Refining a nanobody against a bacterial HxlR-type protein

The starting design is a nanobody of 119 residues that rests mainly by its CDR2 against the helices of its target, a bacterial HTH hxlR-type domain-containing protein.

Target sequence: MEKMTTQADCSHVECLREPPPEIAATLAVLDGKWKMLILWQLFRRTCRFNEMRRAIPGVSQHMLTVQLRELESEGIISRTVFPEVPPRVEYALTEHGRSLGHVMRALYEWGETHLARAPLSHPAKADAVQAENRI

Starting design: QVQLQESGGGLVQAGGSLRLSCAASGIIIEDNPVAWYRQTPGKQRERIAIILLENLIFYVDSVKGRFTISRDDAKNTMYLQMNSLIPEDTAVYYCNLPKPLPGGREHFWGRGTQVTVSS

In silico complex, binder last:
Amino acid sequence: MEKMTTQADCSHVECLREPPPEIAATLAVLDGKWKMLILWQLFRRTCRFNEMRRAIPGVSQHMLTVQLRELESEGIISRTVFPEVPPRVEYALTEHGRSLGHVMRALYEWGETHLARAPLSHPAKADAVQAENRI
Amino acid sequence: QVQLQESGGGLVQAGGSLRLSCAASGIIIEDNPVAWYRQTPGKQRERIAIILLENLIFYVDSVKGRFTISRDDAKNTMYLQMNSLIPEDTAVYYCNLPKPLPGGREHFWGRGTQVTVSS
Repeated sequence: MEKMTTQADCSHVECLREPPPEIAATLAVLDGKWKMLILWQLFRRTCRFNEMRRAIPGVSQHMLTVQLRELESEGIISRTVFPEVPPRVEYALTEHGRSLGHVMRALYEWGETHLARAPLSHPAKADAVQAENRI
Repeated sequence: QVQLQESGGGLVQAGGSLRLSCAASGIIIEDNPVAWYRQTPGKQRERIAIILLENLIFYVDSVKGRFTISRDDAKNTMYLQMNSLIPEDTAVYYCNLPKPLPGGREHFWGRGTQVTVSS
């Protein structure tokens, strides 16, 4: 069924309202399954490629390479080659990349509020998890 | 059993410094976020500092630049260095371990330590 609109045509600029370029650029850096996970690892510490791959379950070598290249091209991370035998390659956040910390804080704090709207779990589930965490 | 135990509180003059410690037993703090909260009578407990990751450390504005949260995973202990204290910092301070769980978090709390800042 084809809908007939009773308002001004939505093909005009006001109907194509998109997020401001600033929001879109931020999402492009953080969006997707892998980039946030990569950044999370690098906020923890400088990483070598295989350390990062082991820390991110399910990421292929190809996908990790592509994602790292994209982050590097945006100036978010740096790649450093140390002249050892064999060469050691490390990835780290740039100063610009570290400035995403403010964004990470906002995401964390919003997520805390969001999750608090639902009970964490039944007491039985909490008890089971607590027993699992005992040494 | 999990236990968090704060120490280092007390009475201090305005402008002074204190270092709070929080030792954990029955749980390993490494790889978990660590946080400090404070509570004044009649108010809700406020998170004032948190380490999410080594390079993701956040403070509320009222303590930023004066307080420093840190951790020593080998000693299973978190710390709060409090400098340039003012009477408004008077509160019970609690350490907190917000351990991730499937579908949310479980918070482990210390019993609290009183900090009193006299003018």

All structures and binding outcomes here are computed, and none is backed by experiment. Numbering runs sequentially along each chain, without an antibody scheme.

In the binder's CDR2, L52, L53 and L56 gather around the target's W40, while I50 and L52 lie against the target's Y108. Binder N55 makes a backbone-to-backbone hydrogen bond with target F43. The target's R105 rests against binder F58 and bonds to the backbone of binder Y59. From the framework, R47 forms salt bridges with target E109 and E112, and K64 sits near the like charge of target R105. Each step modifies the working design, the best one so far.

1. Does L53→F + L101→S raise, lower or preserve predicted binding? It lowers it. Binder L53 touches target W40, F43 and R44, whereas phenylalanine misses F43. The binder shifts, losing the backbone bonds from its N55 to target F43 and its Y59 to target R105. Position 101, in CDR3, has no lasting contact either way, so a poor fit of the rigid ring is the likelier cause. The starting design stays.

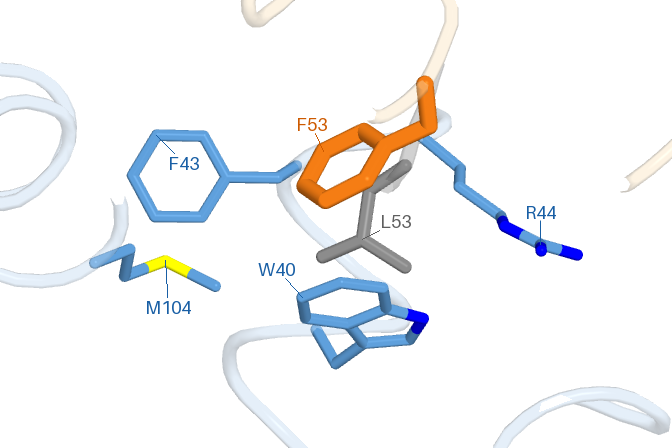
L53→F beside target W40, F43, R44 and M104, with the old side chain in gray, the new one in orange and target residues in blue. Throughout, dashed lines are the polar contacts of just the one model drawn; the discussion ignores those that don't recur across predictions.

2. What's the verdict on I28→V + E54→M? Unfavourable, with weaker predicted binding. Beforehand, I28 in CDR1 has no regular partner, and E54 in CDR2 only grazes target F43 and R44. Afterwards the binder cannot be placed reliably. Losing a negative charge near that arginine may matter, but such faint contacts explain little. Neither replacement is kept.

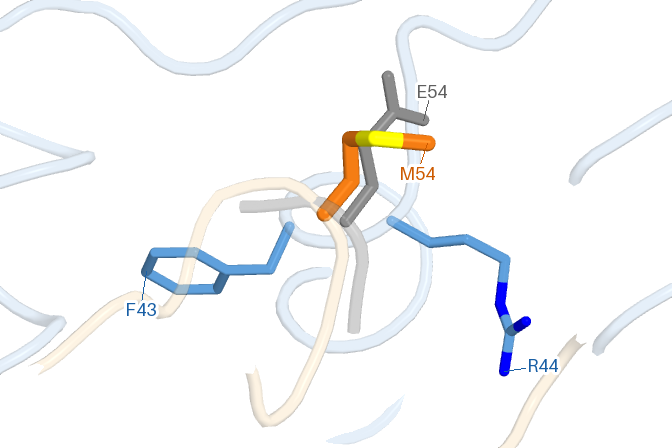
E54→M beside target F43 and R44.

3. Does predicted binding rise after N55→L + G103→V? Yes, it rises. Leucine gives up the asparagine side chain's hydrogen bond to target F43 but keeps the packing and the bond between backbones, and binder E54 settles against target R44. Position 103, in CDR3, makes no stable contact in either form. A nonpolar side chain plausibly suits the target's phenylalanine better, though its effect is not isolated. Both replacements enter the working design.

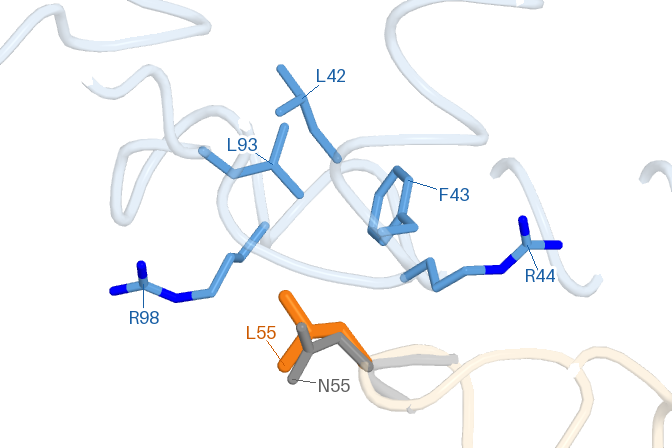
N55→L among target L42, F43, R44, L93 and R98.

4. Is L55→W + F58→E expected to raise, lower or preserve binding? It lowers it sharply. Binder L55 and F58 lie against target F43 and R105 respectively, and without them no dependable arrangement emerges. Tryptophan may be too bulky, and glutamate, although able to pair with arginine, lacks the flat face that phenylalanine offers it. The working design is unchanged.

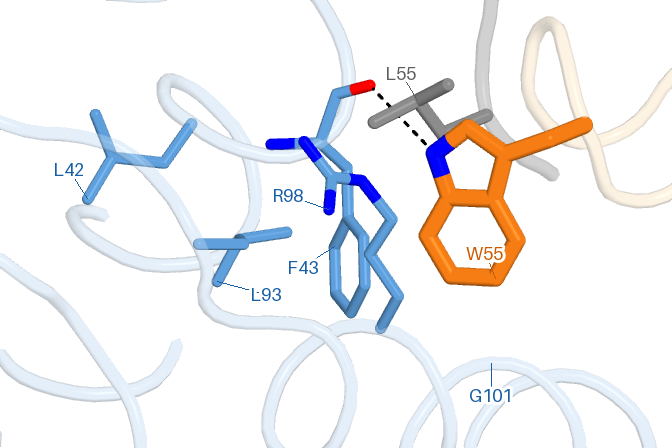
L55→W with target L42, F43, L93, R98 and G101.

5. What's the verdict on I50→L + F58→Q? Strongly unfavourable, with much weaker modelled binding. Within CDR2, L50 still meets target Y108, and Q58 still lies along target R105 while adding a hydrogen bond to target E109. Yet the binder moves, bringing its D31 against target R44 and breaking the bond from its Y59 backbone to target R105. The new contacts apparently cannot make up for the altered seating, and the pair is dropped.

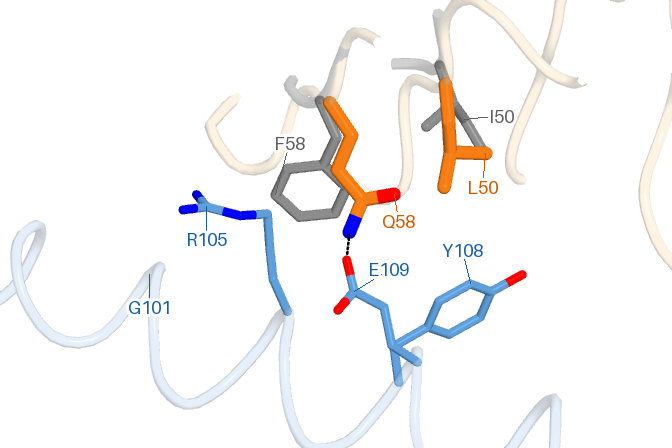
F58→Q and I50→L with target G101, R105, Y108 and E109.

6. Does computed binding rise after L55→N + P98→L? No, it falls. The restored asparagine regains its hydrogen bond to the backbone of target F43. In CDR3, L98 brushes target Y108, where proline has no regular contact. The binder shifts, and its D31 presses against target R44. This fits a preference for leucine at 55, although the loss of proline could also contribute. The working design keeps L55 and P98.

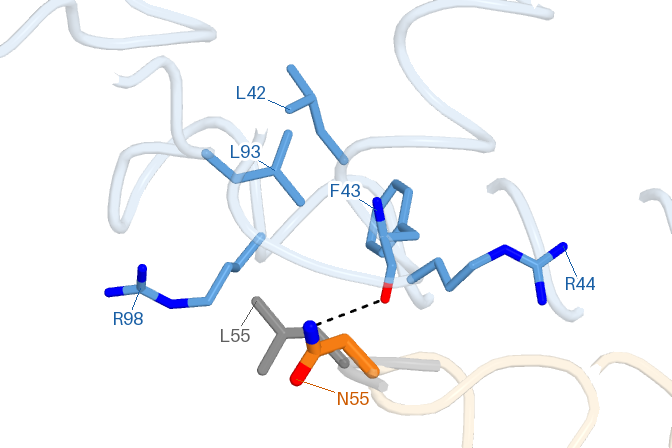
L55→N among target L42, F43, R44, L93 and R98.

7. Does L52→T + E54→L + F58→Y raise, lower or preserve modelled binding? It lowers it greatly. In the working CDR2, L52 spans target W40 and Y108, E54 meets target R44, and F58 meets target R105. The variant has no trustworthy placement. Less nonpolar surface at 52, a lost charge at 54 or an added hydroxyl at 58 could each be responsible, and none is carried forward.

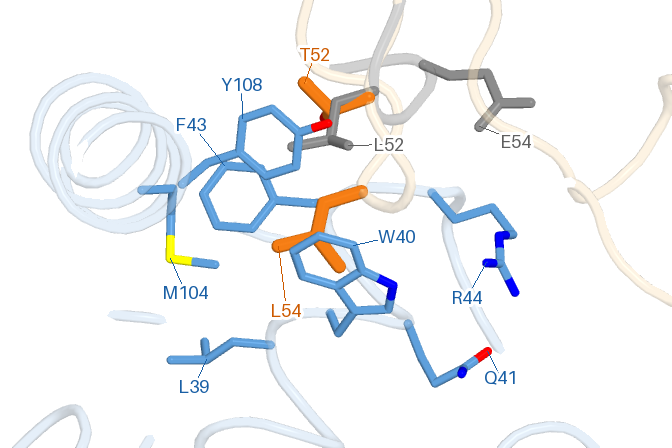
E54→L and L52→T, laid onto the earlier design's pose, near target W40, F43, R44 and Y108.

8. What's the verdict on I50→Y + L52→W + L53→V? Unfavourable, with far weaker predicted binding. The original aliphatic side chains together cover target Y108, W40, F43 and R44, and how the variant would sit is uncertain. Large rings may crowd an already aromatic surface, while valine shortens the reach of position 53. The working design stands.

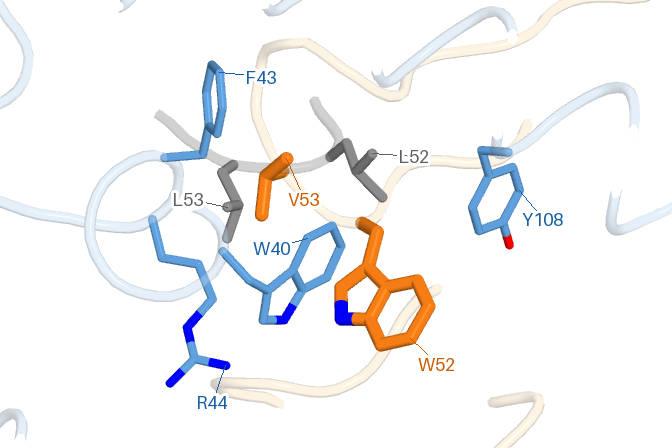
L53→V and L52→W with target W40, F43, R44 and Y108.

9. Is binding expected to rise after D31→G + L53→G? No, it falls steeply. In the working design, D31 of CDR1 forms a salt bridge with target R44, and L53 nestles against target W40, F43 and R44. Glycine removes both side chains and may loosen the loops, which could explain why no convincing complex is found. Both replacements are discarded.

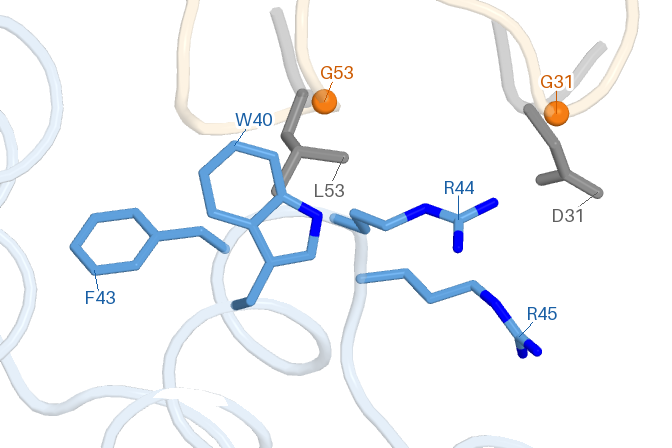
L53→G and D31→G with target W40, F43, R44 and R45.

10. Does L53→W + L55→F + F58→T raise, lower or preserve predicted binding? It lowers it by a wide margin. Both binder leucines touch target F43, and F58 supports target R105, but the variant's contacts cannot be read with confidence. Crowding around the target's phenylalanine and lost cover for its arginine are both plausible. The working design stays as it is.

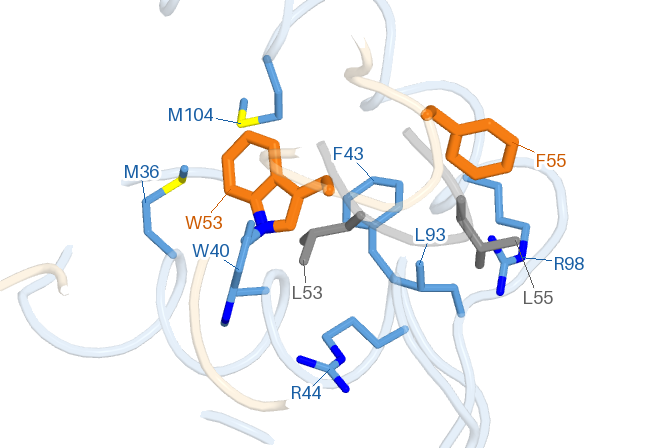
L53→W and L55→F near target W40, F43, R44, R98 and M104.

11. What's the verdict on D31→A + E54→N? Unfavourable: computed binding weakens. Alanine loses the salt bridge from binder D31 to target R44. N54 stays against that arginine and adds a hydrogen bond to its backbone. Each replacement removes a negative charge beside a positive residue, and a neutral hydrogen bond seems insufficient compensation. Both acidic residues are retained.

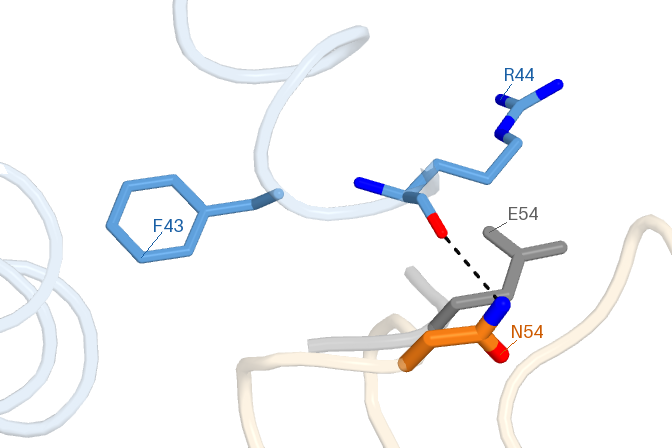
E54→N beside target F43 and R44.

12. Does modelled binding rise after L53→Q + P98→A? Yes, it rises. Glutamine keeps leucine's contacts with target W40, F43 and R44 and adds a hydrogen bond to the W40 backbone. Binder E30 gains a salt bridge with target R44 and binder F58 reaches target G101, while binder L52 leaves target W40. Position 98 has no lasting contact before or after. Glutamine's slim stem and polar tip offer the simplest explanation, though alanine may help indirectly. Both join the working design.

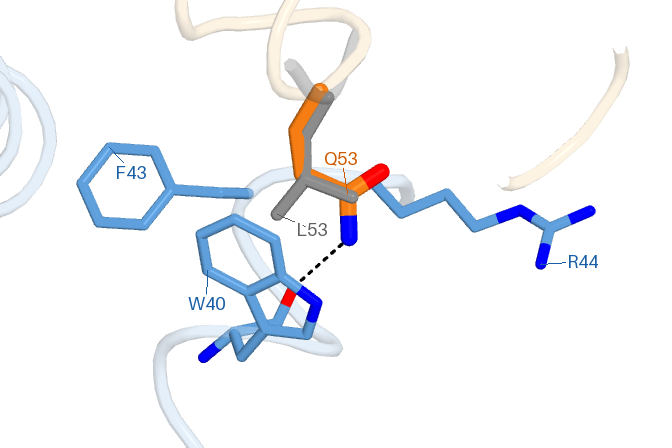
L53→Q with target W40, F43 and R44.

13. Does Q53→V + L56→V + Y59→K raise, lower or preserve computed binding? It lowers it severely. V53 keeps the packing but loses the hydrogen bond to target W40. Binder L56 reaches target W40, F43, G101 and M104, whereas the shorter valine meets only F43. K59 merely skims target R105, without the backbone bond that Y59 makes. The binder shifts, and its E30 loses the salt bridge to target R44. The damage appears spread along CDR2, and nothing is kept.

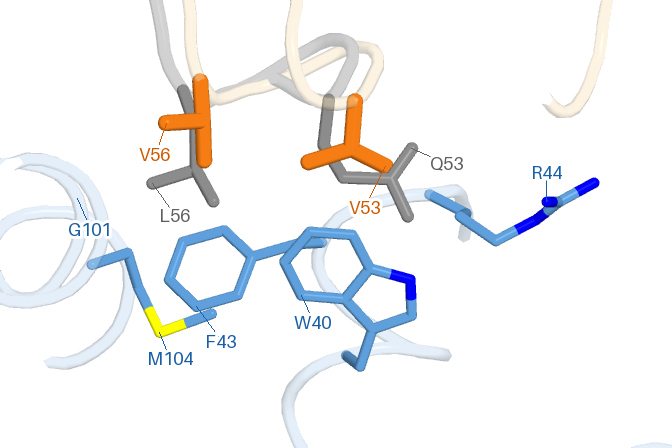
Q53→V and L56→V with target W40, F43, R44, G101 and M104.

14. What's the verdict on K99→L + V103→G? Neutral. Predicted binding is about the same. Neither CDR3 position engages the target consistently beforehand. Afterwards, with the binder repositioned, L99 rests on target N133 and G103 grazes target L115. These peripheral contacts seem to bring no net benefit, so the working design retains K99 and V103.

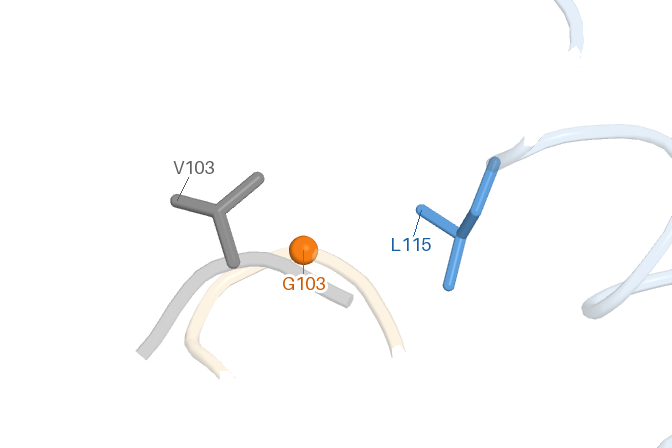
V103→G near target L115, with the old binder laid onto the new pose.

15. Does predicted binding rise after L55→W + L56→M + F58→H? No, it falls a long way. The outgoing CDR2 residues cover target W40, F43, G101, M104 and R105, and the variant finds no reliable seat. Tryptophan adds bulk, methionine flexibility and histidine polarity, any of which might disturb this largely nonpolar patch. All are set aside.

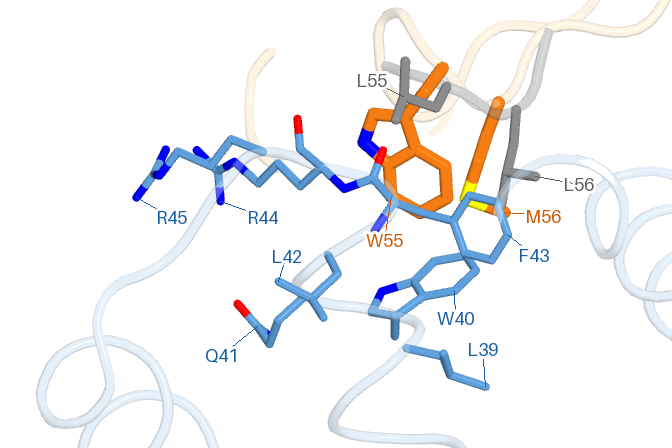
L56→M and L55→W, laid onto the earlier design's pose, beside target residues L39 through R45.

16. Is I28→S + V103→G + H107→D expected to raise, lower or preserve binding? It raises it. Positions 28 in CDR1 and 107 in CDR3 have no stable target contact before or after, and G103 only brushes target L115 and K125, which valine does not hold. The binder shifts, however, and its own R105, in CDR3, gains a hydrogen bond to target Y108 and a salt bridge with target E112. The benefit is probably indirect, through the loop's placement, and cannot be assigned to one replacement. All three enter the working design.

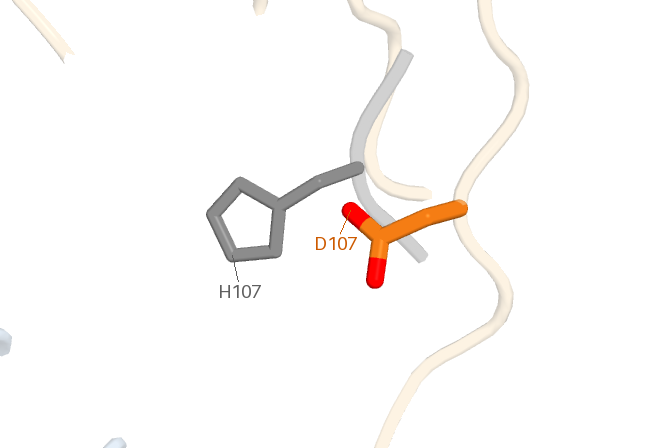
H107→D, with no target residue close enough to be drawn.

17. What's the verdict on L55→I + L56→S + F58→Y? Strongly unfavourable, with far weaker modelled binding. Binder L55 now touches target F43 and R98, L56 sits among target W40, F43, G101 and M104, and F58 covers target G101 and R105. The variant's position is unresolved. A small polar serine in leucine's hydrophobic site is a likely culprit, though the others may share the blame. The working design holds.

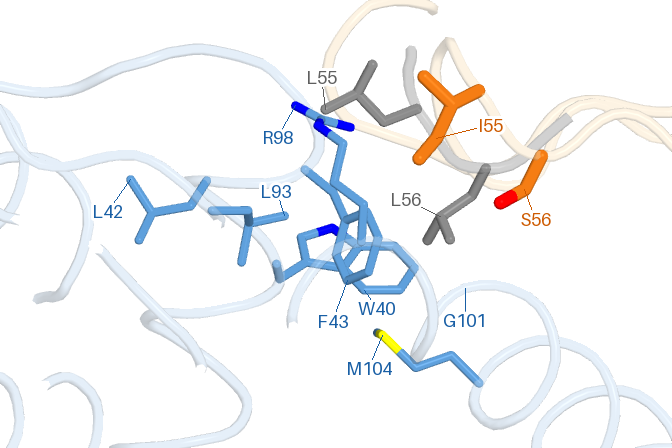
L55→I and L56→S near target W40, F43, R98, G101 and M104.

18. Does computed binding rise after L55→W + G103→S? No, it drops sharply. Tryptophan keeps the backbone bond to target F43 and the contacts with target F43 and R98, and also reaches target R44. The binder moves, and S103 lacks glycine's light touch on target L115 and K125. The large ring may disturb the fit, or serine may restrict CDR3; the contacts alone do not explain so large a loss. Neither is kept.

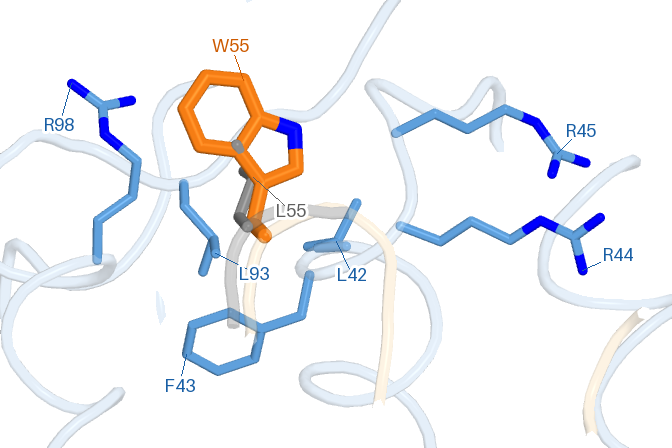
L55→W among target L42, F43, R44, R45, L93 and R98.

The best design overall comes from step 16 and differs from the start by I28→S + L53→Q + N55→L + P98→A + H107→D, with position 103 back at glycine. It is predicted to bind far better than the starting design, and its interface is modelled with confidence.

Final design: QVQLQESGGGLVQAGGSLRLSCAASGISIEDNPVAWYRQTPGKQRERIAIILQELLIFYVDSVKGRFTISRDDAKNTMYLQMNSLIPEDTAVYYCNLAKPLPGGREDFWGRGTQVTVSS

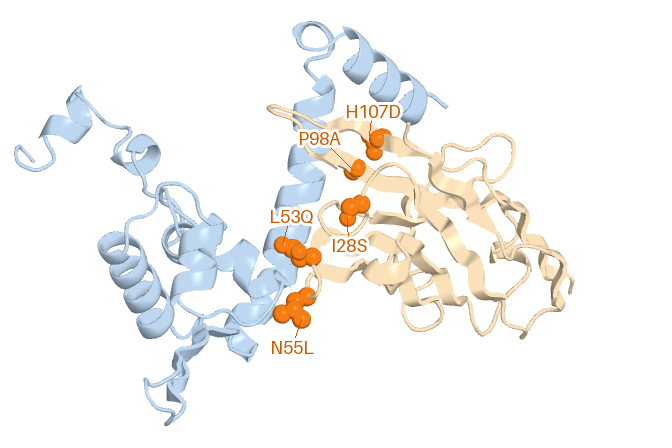
The whole final complex, with the target in pale blue, the binder in pale orange and the side chains that differ from the start as orange spheres.

What does this target want from a binder? The predictions favour a CDR2 of medium-sized side chains fitted to the target's aromatic residues: I50 and L52 against target Y108, L55 against target F43, and L56 among target W40, F43, G101 and M104. At binder position 53 they favour glutamine, which packs as leucine does while bonding to the backbone of target W40. Binder F58 supplies a nonpolar ring beside target R105, and backbone hydrogen bonds from binder positions 55 and 59 secure the segment.

Around this core, the predictions favour complementary charges. The binder's acidic E30, D31 and E54 surround target R44, while its R47 and R105 pair with target E112. Residues with little contact of their own may matter through how they position CDR3.

The predictions disfavour new aromatic bulk at binder positions 50, 52, 53 and 55, shorter side chains at 52, 53 and 56, and the removal of acids near target R44. Every variant that replaces binder F58 also fares far worse. Because replacements always come in groups, these preferences are inferred from recurring patterns. An added hydrogen bond or contact is no guarantee of better predicted binding, especially when an existing backbone bond or salt bridge is lost along with it.